The target is NrdI, the class Ib ribonucleoside-diphosphate reductase assembly flavoprotein from Treponema pectinovorum.

Target sequence: MKIIYATAHGSTRKFLDKLAVTDALELKDGSEKVSEDFILFTPTTGNGLVPENVKTFLKDNHLHLKAVVGNCSSARHAKTFGFAADSISQEYKVPVLFKYEGEGSQSDVTIMKNLIAAW

Starting minibinder sequence: MSEIERLERELDRFEEFLDRVPGPSENAEAFRRMLRAVRRYFRENLGPGRVDFRTFRELLRALQQIKEFVEEEERQ

Backbone model:
Amino acid sequence: MKIIYATAHGSTRKFLDKLAVTDALELKDGSEKVSEDFILFTPTTGNGLVPENVKTFLKDNHLHLKAVVGNCSSARHAKTFGFAADSISQEYKVPVLFKYEGEGSQSDVTIMKNLIAAW
Amino acid sequence: MSEIERLERELDRFEEFLDRVPGPSENAEAFRRMLRAVRRYFRENLGPGRVDFRTFRELLRALQQIKEFVEEEERQ
């Protein structure tokens, strides 16, 4: 299963490194195109919104989206925790597999490894 | 009822749900794969000593998420 991600501050890249994921695609401006099924890792913007590069990417590639993983910085209130992932899930009818904070704890790594292995 | 027994009972309920879902769909296949992975984790990690209940609960939460999409598909 392909992993595609957006990151604002590098937190998602560090989490993926802990997961030993070496072939994930980082979104730049969202003009990328894919022909493989994928899981998306995305942060939530400061206002609880989906990042623009993610919105652009999914407009053309959502038919291959199978699940989403949400990331939040440690400064987020629970009300907006992982709202981008929730919004994507509702729009494209895919599950939210997991939400994690910051760079991910060791417990987050264990959980995410088991979830990825199922796909 | 102990916490381990509660987790195992909850897993059994997911297995019962799968028996009722006819035919393949992408979400039903995802549910089946996730259930298999969670059952393996339970088998390998439940026992005497330290139990990582957060991991068990988050795996069951992911199953519930996928189940809800399977149920939504059945209504359409």

All the structures and binding effects described here come from computation, and none has been measured.

The first mutant, P48K, is disfavored by the calculation, so the starting design remains the baseline. Position 48 lies in a binder loop, where neither proline nor lysine keeps up a contact with the target. Elsewhere, binder Tyr41 loses its packing against target Asn114. Proline restricts the backbone, so it may help hold the neighboring helix in place.

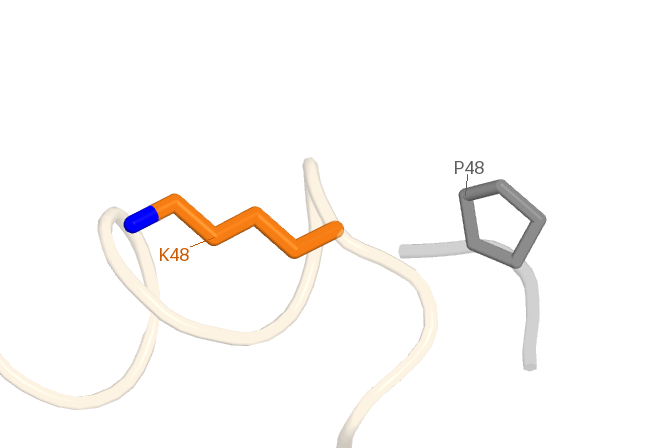
P48K, with the old side chain in gray and the new in orange; target residues, otherwise blue, are too distant to appear. The close-ups each come from a single predicted structure, whose polar contacts are dashed; only those that persist from model to model count as bonds in the text.

The calculation favors T55A, which becomes the baseline. On the binder's helix 3, threonine rests against target Ile111, whereas alanine meets Phe98. Binder Arg33 gains a hydrogen bond to the backbone of target Trp119, though helix 2 gives up some packing against target Ala118 and Asn114. The smaller side chain probably lets the helices settle differently on this hydrophobic surface.

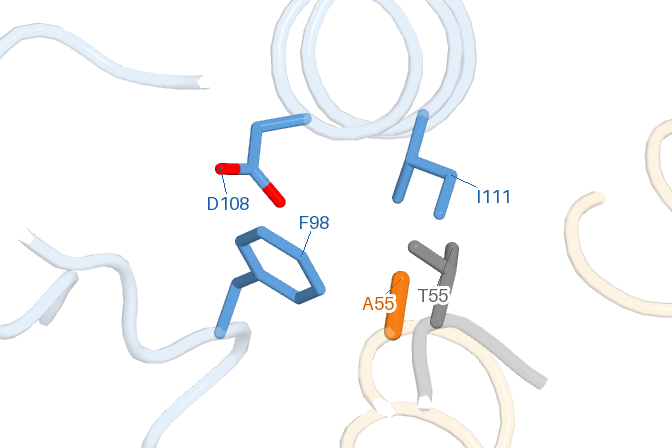
T55A beside target Phe98, Asp108 and Ile111.

A62N is disfavored. The alanine on helix 3 lies against target Leu97, while asparagine hydrogen-bonds to the backbone of Val96 and Leu97. That looks attractive, but binder Arg61 and Gln65 lose their own hydrogen bonds to target Val96. The new bonds may simply displace existing ones.

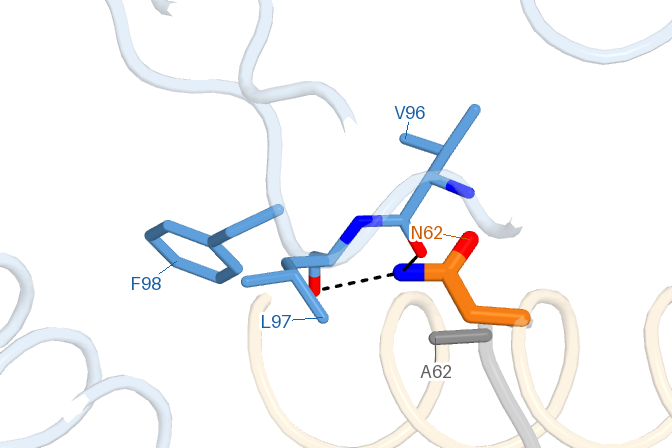
A62N with target Val96, Leu97 and Phe98.

A mutant combining R40Y, R54L, A55I and A62G is strongly disfavored. It cannot be placed reliably on the target, so its contacts are unknown. In the baseline, binder Arg54 forms a salt bridge with target Asp108, and binder Ala55 and Ala62 meet target Phe98 and Leu97. Lost charge pairing, crowding and a helix loosened by glycine could all contribute.

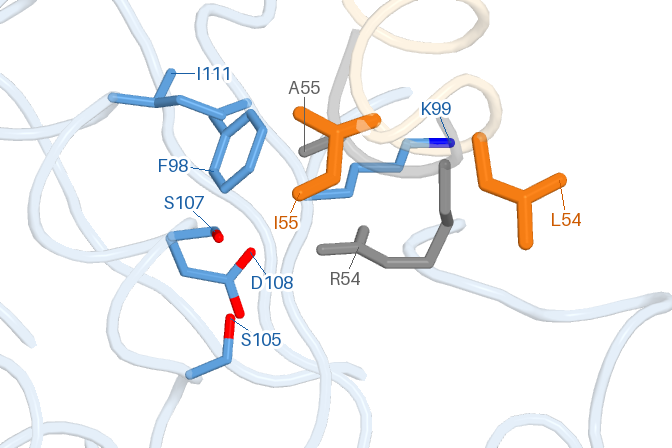
A55I and R54L near target Phe98, Ser107, Asp108 and Ile111.

The calculation also disfavors M34L. From the binder's helix 2, methionine reaches target Leu115 and Trp119, but leucine keeps only Trp119. Both are hydrophobic, which suggests that methionine's longer, flexible chain is what suits this patch.

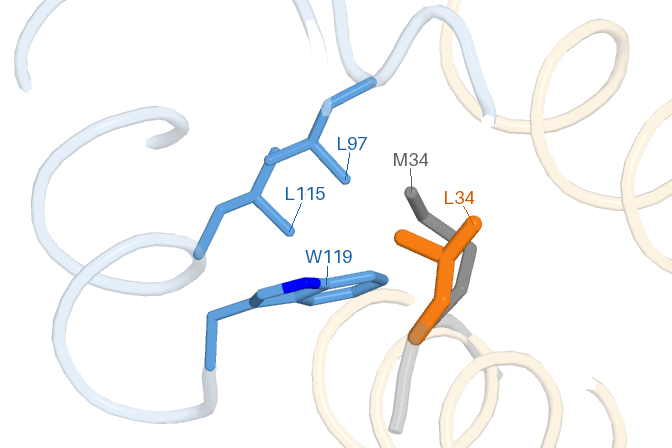
M34L facing target Leu97, Leu115 and Trp119.

Together, R40G, E58Q, A62N and F69W are favored by the calculation, and all four enter the baseline. Binder Gln58 keeps glutamate's packing against target Phe98 and Lys99 and adds a hydrogen bond to the Lys99 backbone. Binder Asn62 again bonds to the backbone of target Val96 and Leu97. Binder Trp69 covers target Lys93, Val94 and Pro95 as phenylalanine did.

Position 40 only grazes target Asn114 with either residue, but nearby binder Tyr41 and Glu44 now engage that asparagine. No single change can take the credit. Since A62N was disfavored alone, it either depends on its new neighbors or is being carried by them.

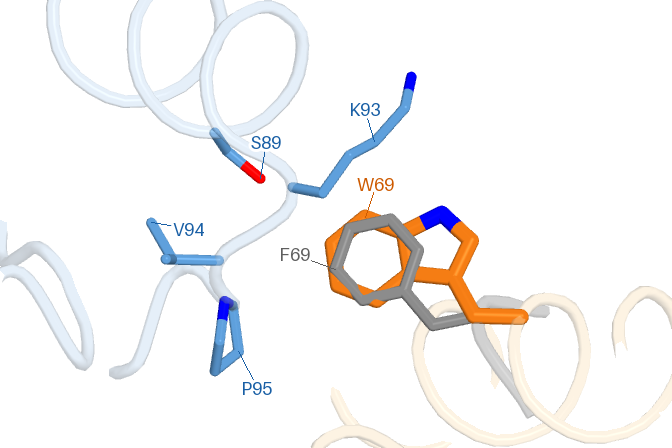
F69W with target Ser89, Lys93, Val94 and Pro95.

N45A is favored and is carried forward. The asparagine on helix 2 only brushes target Thr110, and alanine makes no lasting contact, but binder Glu44 now settles against Thr110. The benefit may be indirect, through alanine's preference for helices or a better position for its neighbor.

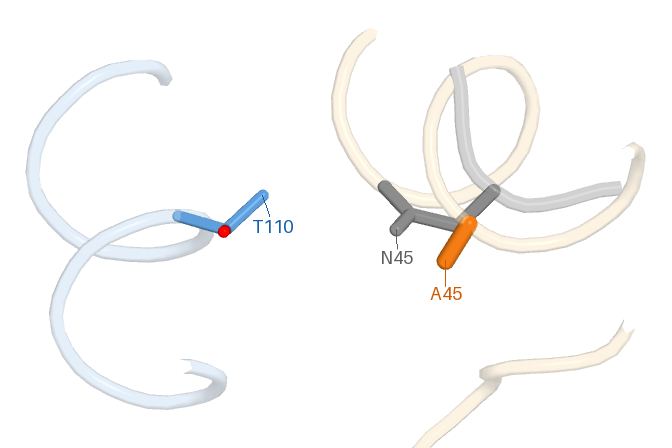
N45A near target Thr110.

The calculation is indifferent to A37G, so the baseline keeps its alanine. That helix 2 residue sits against target Asn114 and Leu115, which glycine hardly reaches. Binder Arg33 also loses its hydrogen bond to target Ala118, while binder Ala30 gains packing against target Trp119, perhaps offsetting the losses.

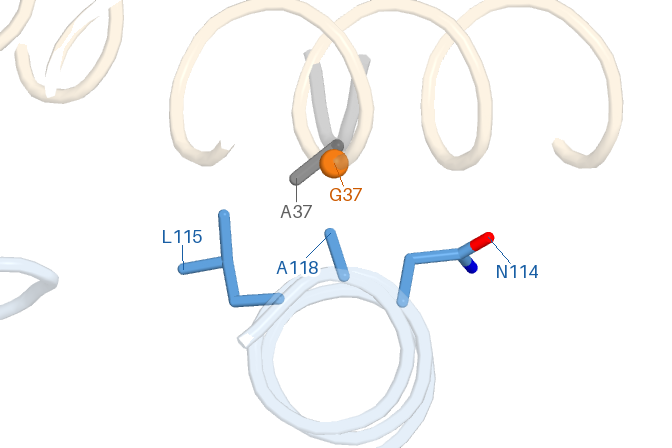
A37G opposite target Asn114, Leu115 and Ala118.

The combination of E26I, A30I, M34Y and Q58P is heavily disfavored. There are local gains: binder Ile30 lies against target Pro95 and Trp119, and binder Tyr34 bonds to the backbone of target Leu97. However, position 26 loses its salt bridge to target Lys66, and position 58 lets go of target Phe98 and Lys99. Proline within helix 3 is a plausible culprit because it interrupts helical hydrogen bonding, though this mutant does not isolate it.

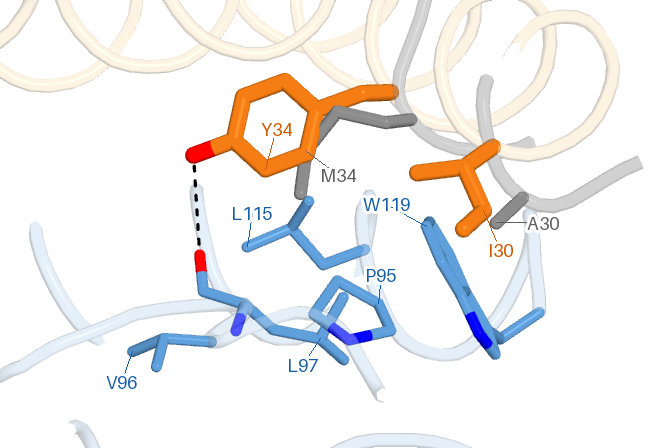
M34Y and A30I among target Pro95, Leu97, Leu115 and Trp119.

R36K comes out about even and is not kept. Arginine on helix 2 leans against target Ala118, while lysine finds no stable partner. That contact appears to contribute little.

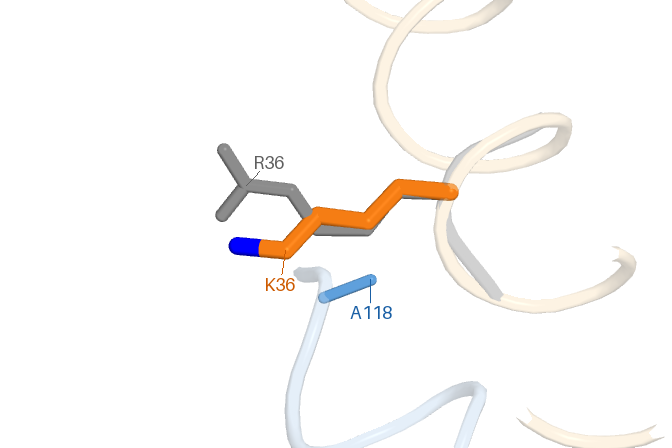
R36K beside target Ala118.

The mutant with G40L, Y41T, E44L and Q58Y is strongly disfavored by the calculation. Binder Leu40 gains packing against target Asn114, but threonine at 41 covers less than tyrosine, which spanned target Thr110, Ile111 and Asn114. Leucine at 44 cannot make glutamate's hydrogen bond to target Asn114, and tyrosine at 58 loses hold of target Phe98 and Lys99. With both helices affected, the cost may be shared.

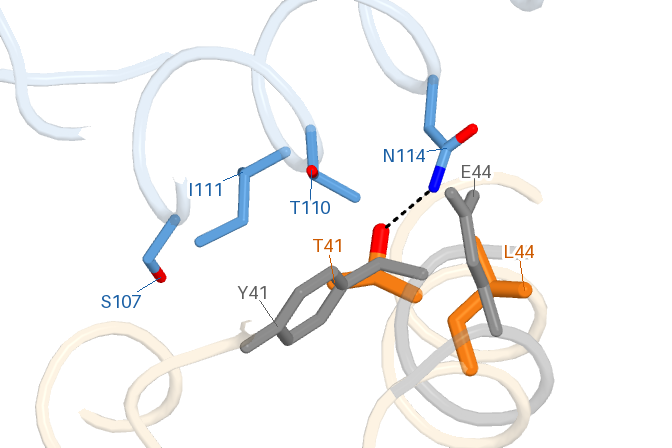
Y41T and E44L with target Ser107, Thr110, Ile111 and Asn114.

I66K, on the binder's helix 3, is disfavored. Both side chains lie against target Pro95, so the contacts alone do not explain the result. One possibility is that a charged, flexible lysine suits the nonpolar proline ring less well than isoleucine does.

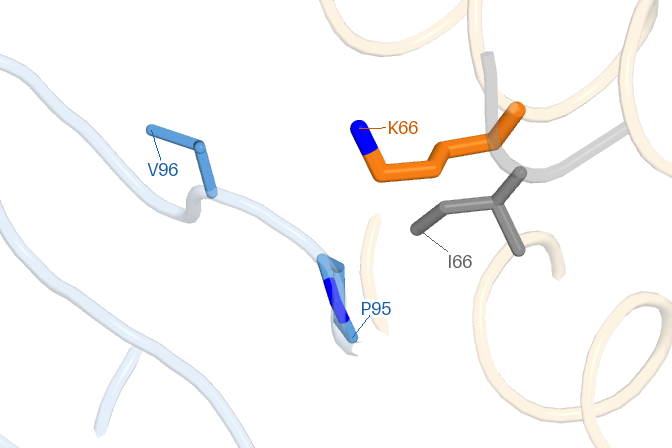
Binder change I66K next to target Pro95 and Val96.

The calculation strongly disfavors A30Y, M34I, E44H and N62L as a group. Binder Tyr30 spreads across target Lys66, Pro95 and Trp119, but isoleucine at 34 largely withdraws from methionine's hydrophobic patch. Histidine at 44 loses the hydrogen bond to target Asn114, and leucine at 62 trades backbone hydrogen bonds for packing against target Leu97. The added packing apparently cannot make up for these losses.

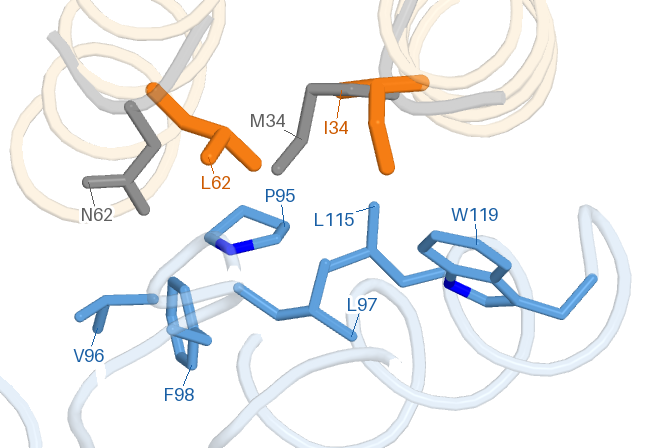
M34I and N62L near target Val96, Leu97, Leu115 and Trp119.

N27H is neither favored nor disfavored, and the baseline stands. Asparagine on helix 2 only skims target Lys93, whereas histidine hydrogen-bonds to its backbone. Such a bond may gain little if it merely replaces one to water.

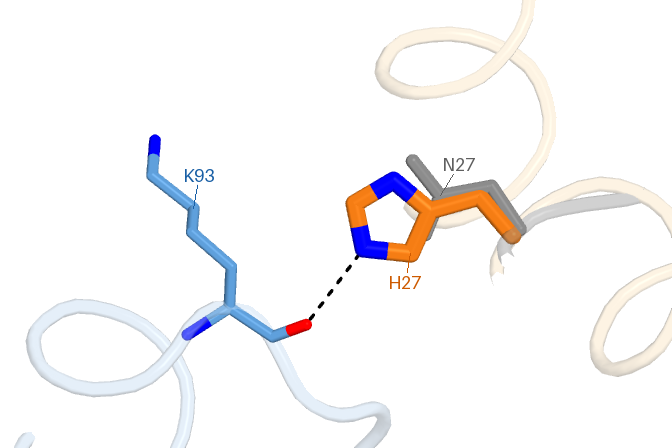
N27H with target Lys93.

A55I is strongly disfavored by the calculation. Isoleucine keeps alanine's contact with target Phe98 and adds Ser107 and Ile111, while binder Arg54 gains a salt bridge to target Asp108. Over on helix 2, however, Tyr41 loses its hold on target Asn114, and Glu44 comes away from target Thr110. A bulky, branched residue at 55 may wedge the interface apart, which would also explain why alanine is preferred to threonine.

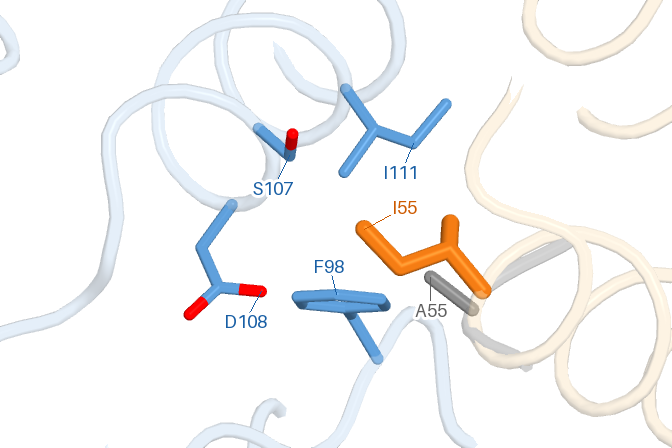
A55I among target Phe98, Ser107, Asp108 and Ile111.

Combining R33A, A37L, D52H and I66M gives a heavily disfavored mutant, for which no trustworthy bound arrangement emerges. The changes remove the arginine that bonds to the backbone of target Ala118 and Trp119, and the loop aspartate that bonds to target Ser107. They also enlarge the residue facing target Asn114 and Leu115 and reshape the one facing Pro95. Any of these could matter.

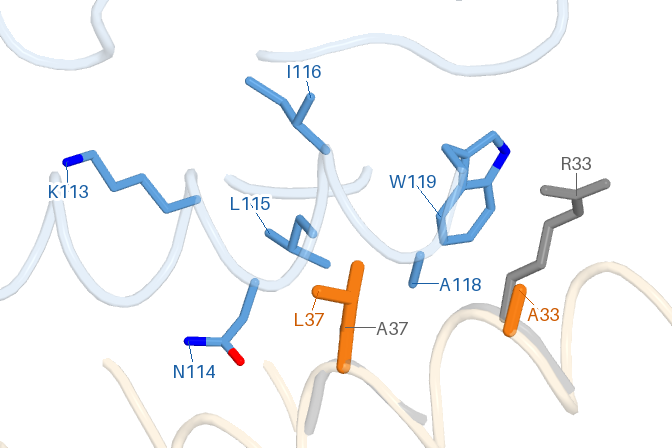
A37L and R33A, overlaid on the baseline's pose, near target Asn114, Leu115, Ala118 and Trp119.

E26D makes little difference to the calculation and is not adopted. Glutamate on helix 2 forms a salt bridge with target Lys66, which the shorter aspartate scarcely reaches. The bridge seems dispensable, at least while the negative charge remains.

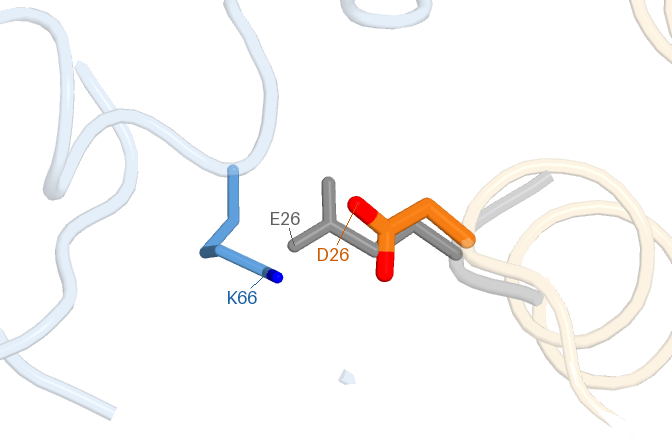
E26D beside target Lys66.

W69V is also roughly neutral, so tryptophan stays. Its ring extends from helix 3 over target Lys93, Val94 and Pro95, while valine makes no persistent contact. The contacts do not explain why this loss costs so little, but the result cautions against crediting F69W for the earlier gain.

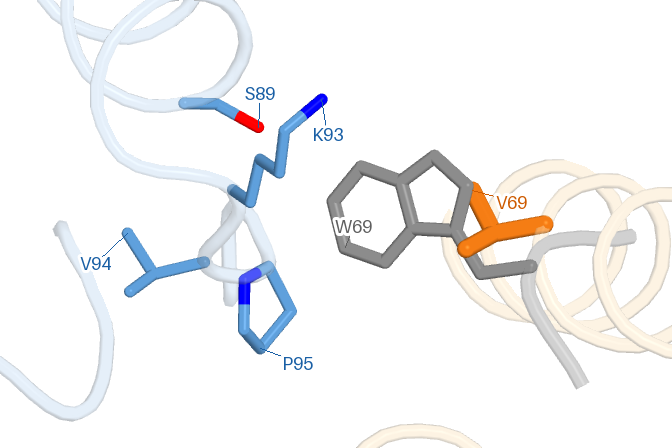
W69V with target Ser89, Lys93, Val94 and Pro95.

The calculation disfavors E44R. Glutamate on helix 2 lies against target Thr110 and hydrogen-bonds to Asn114, while arginine makes only glancing contact with either. Replacing a hydrogen-bond acceptor with a longer, positively charged donor probably spoils that fit.

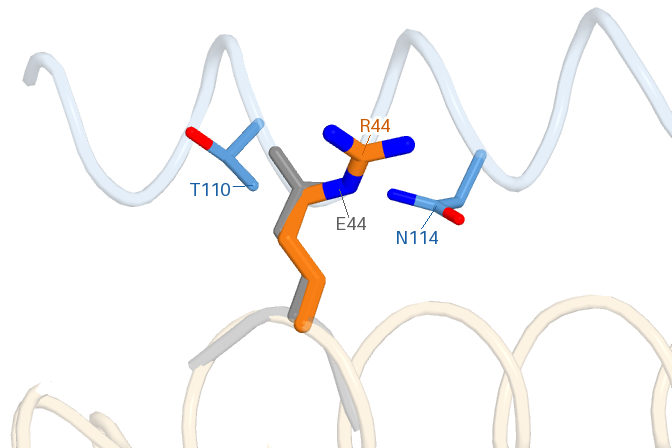
E44R near target Thr110 and Asn114.

The best design overall carries R40G, N45A, T55A, E58Q, A62N and F69W. The calculation favors it by a wide margin over the start and predicts its interface with confidence.

Final sequence: MSEIERLERELDRFEEFLDRVPGPSENAEAFRRMLRAVRGYFREALGPGRVDFRAFRQLLRNLQQIKEWVEEEERQ

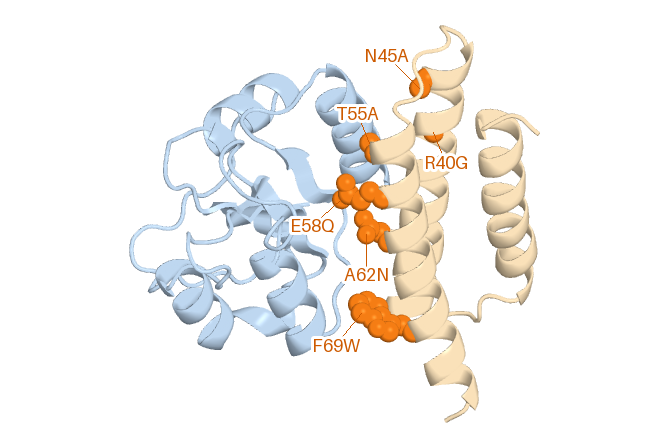
The final complex, with the target in pale blue, the binder in pale orange and the side chains that differ from the start as orange spheres.

Against this target, the predictions favor two helices fitted closely over the hydrophobic surface formed by Pro95, Leu97, Phe98, Ile111, Leu115 and Trp119. On the binder, the clearest preferences are a small alanine at 55, a flexible methionine at 34 and a nonpolar isoleucine at 66, with Tyr41 and Leu59 filling out the modelled packing. Ala45 and Pro48 are preferred too, probably for the shape they give the binder.

Around that core, the favored designs place polar side chains where they can hydrogen-bond. Binder Glu44 pairs with target Asn114, while binder Arg33, Gln58 and Asn62 reach the target's backbone. Support for those last three comes only from combined changes, and Asn62 is disfavored when introduced alone. Binder positions 26, 27, 36, 37 and 69 each tolerate the single change tried.

The predictions argue against bulk at binder position 55, leucine at 34 and positive charge at 44 or 66, and less directly against proline or tyrosine at 58. Above all, they suggest that an extra contact is worth little if it pulls the rest of the interface out of place.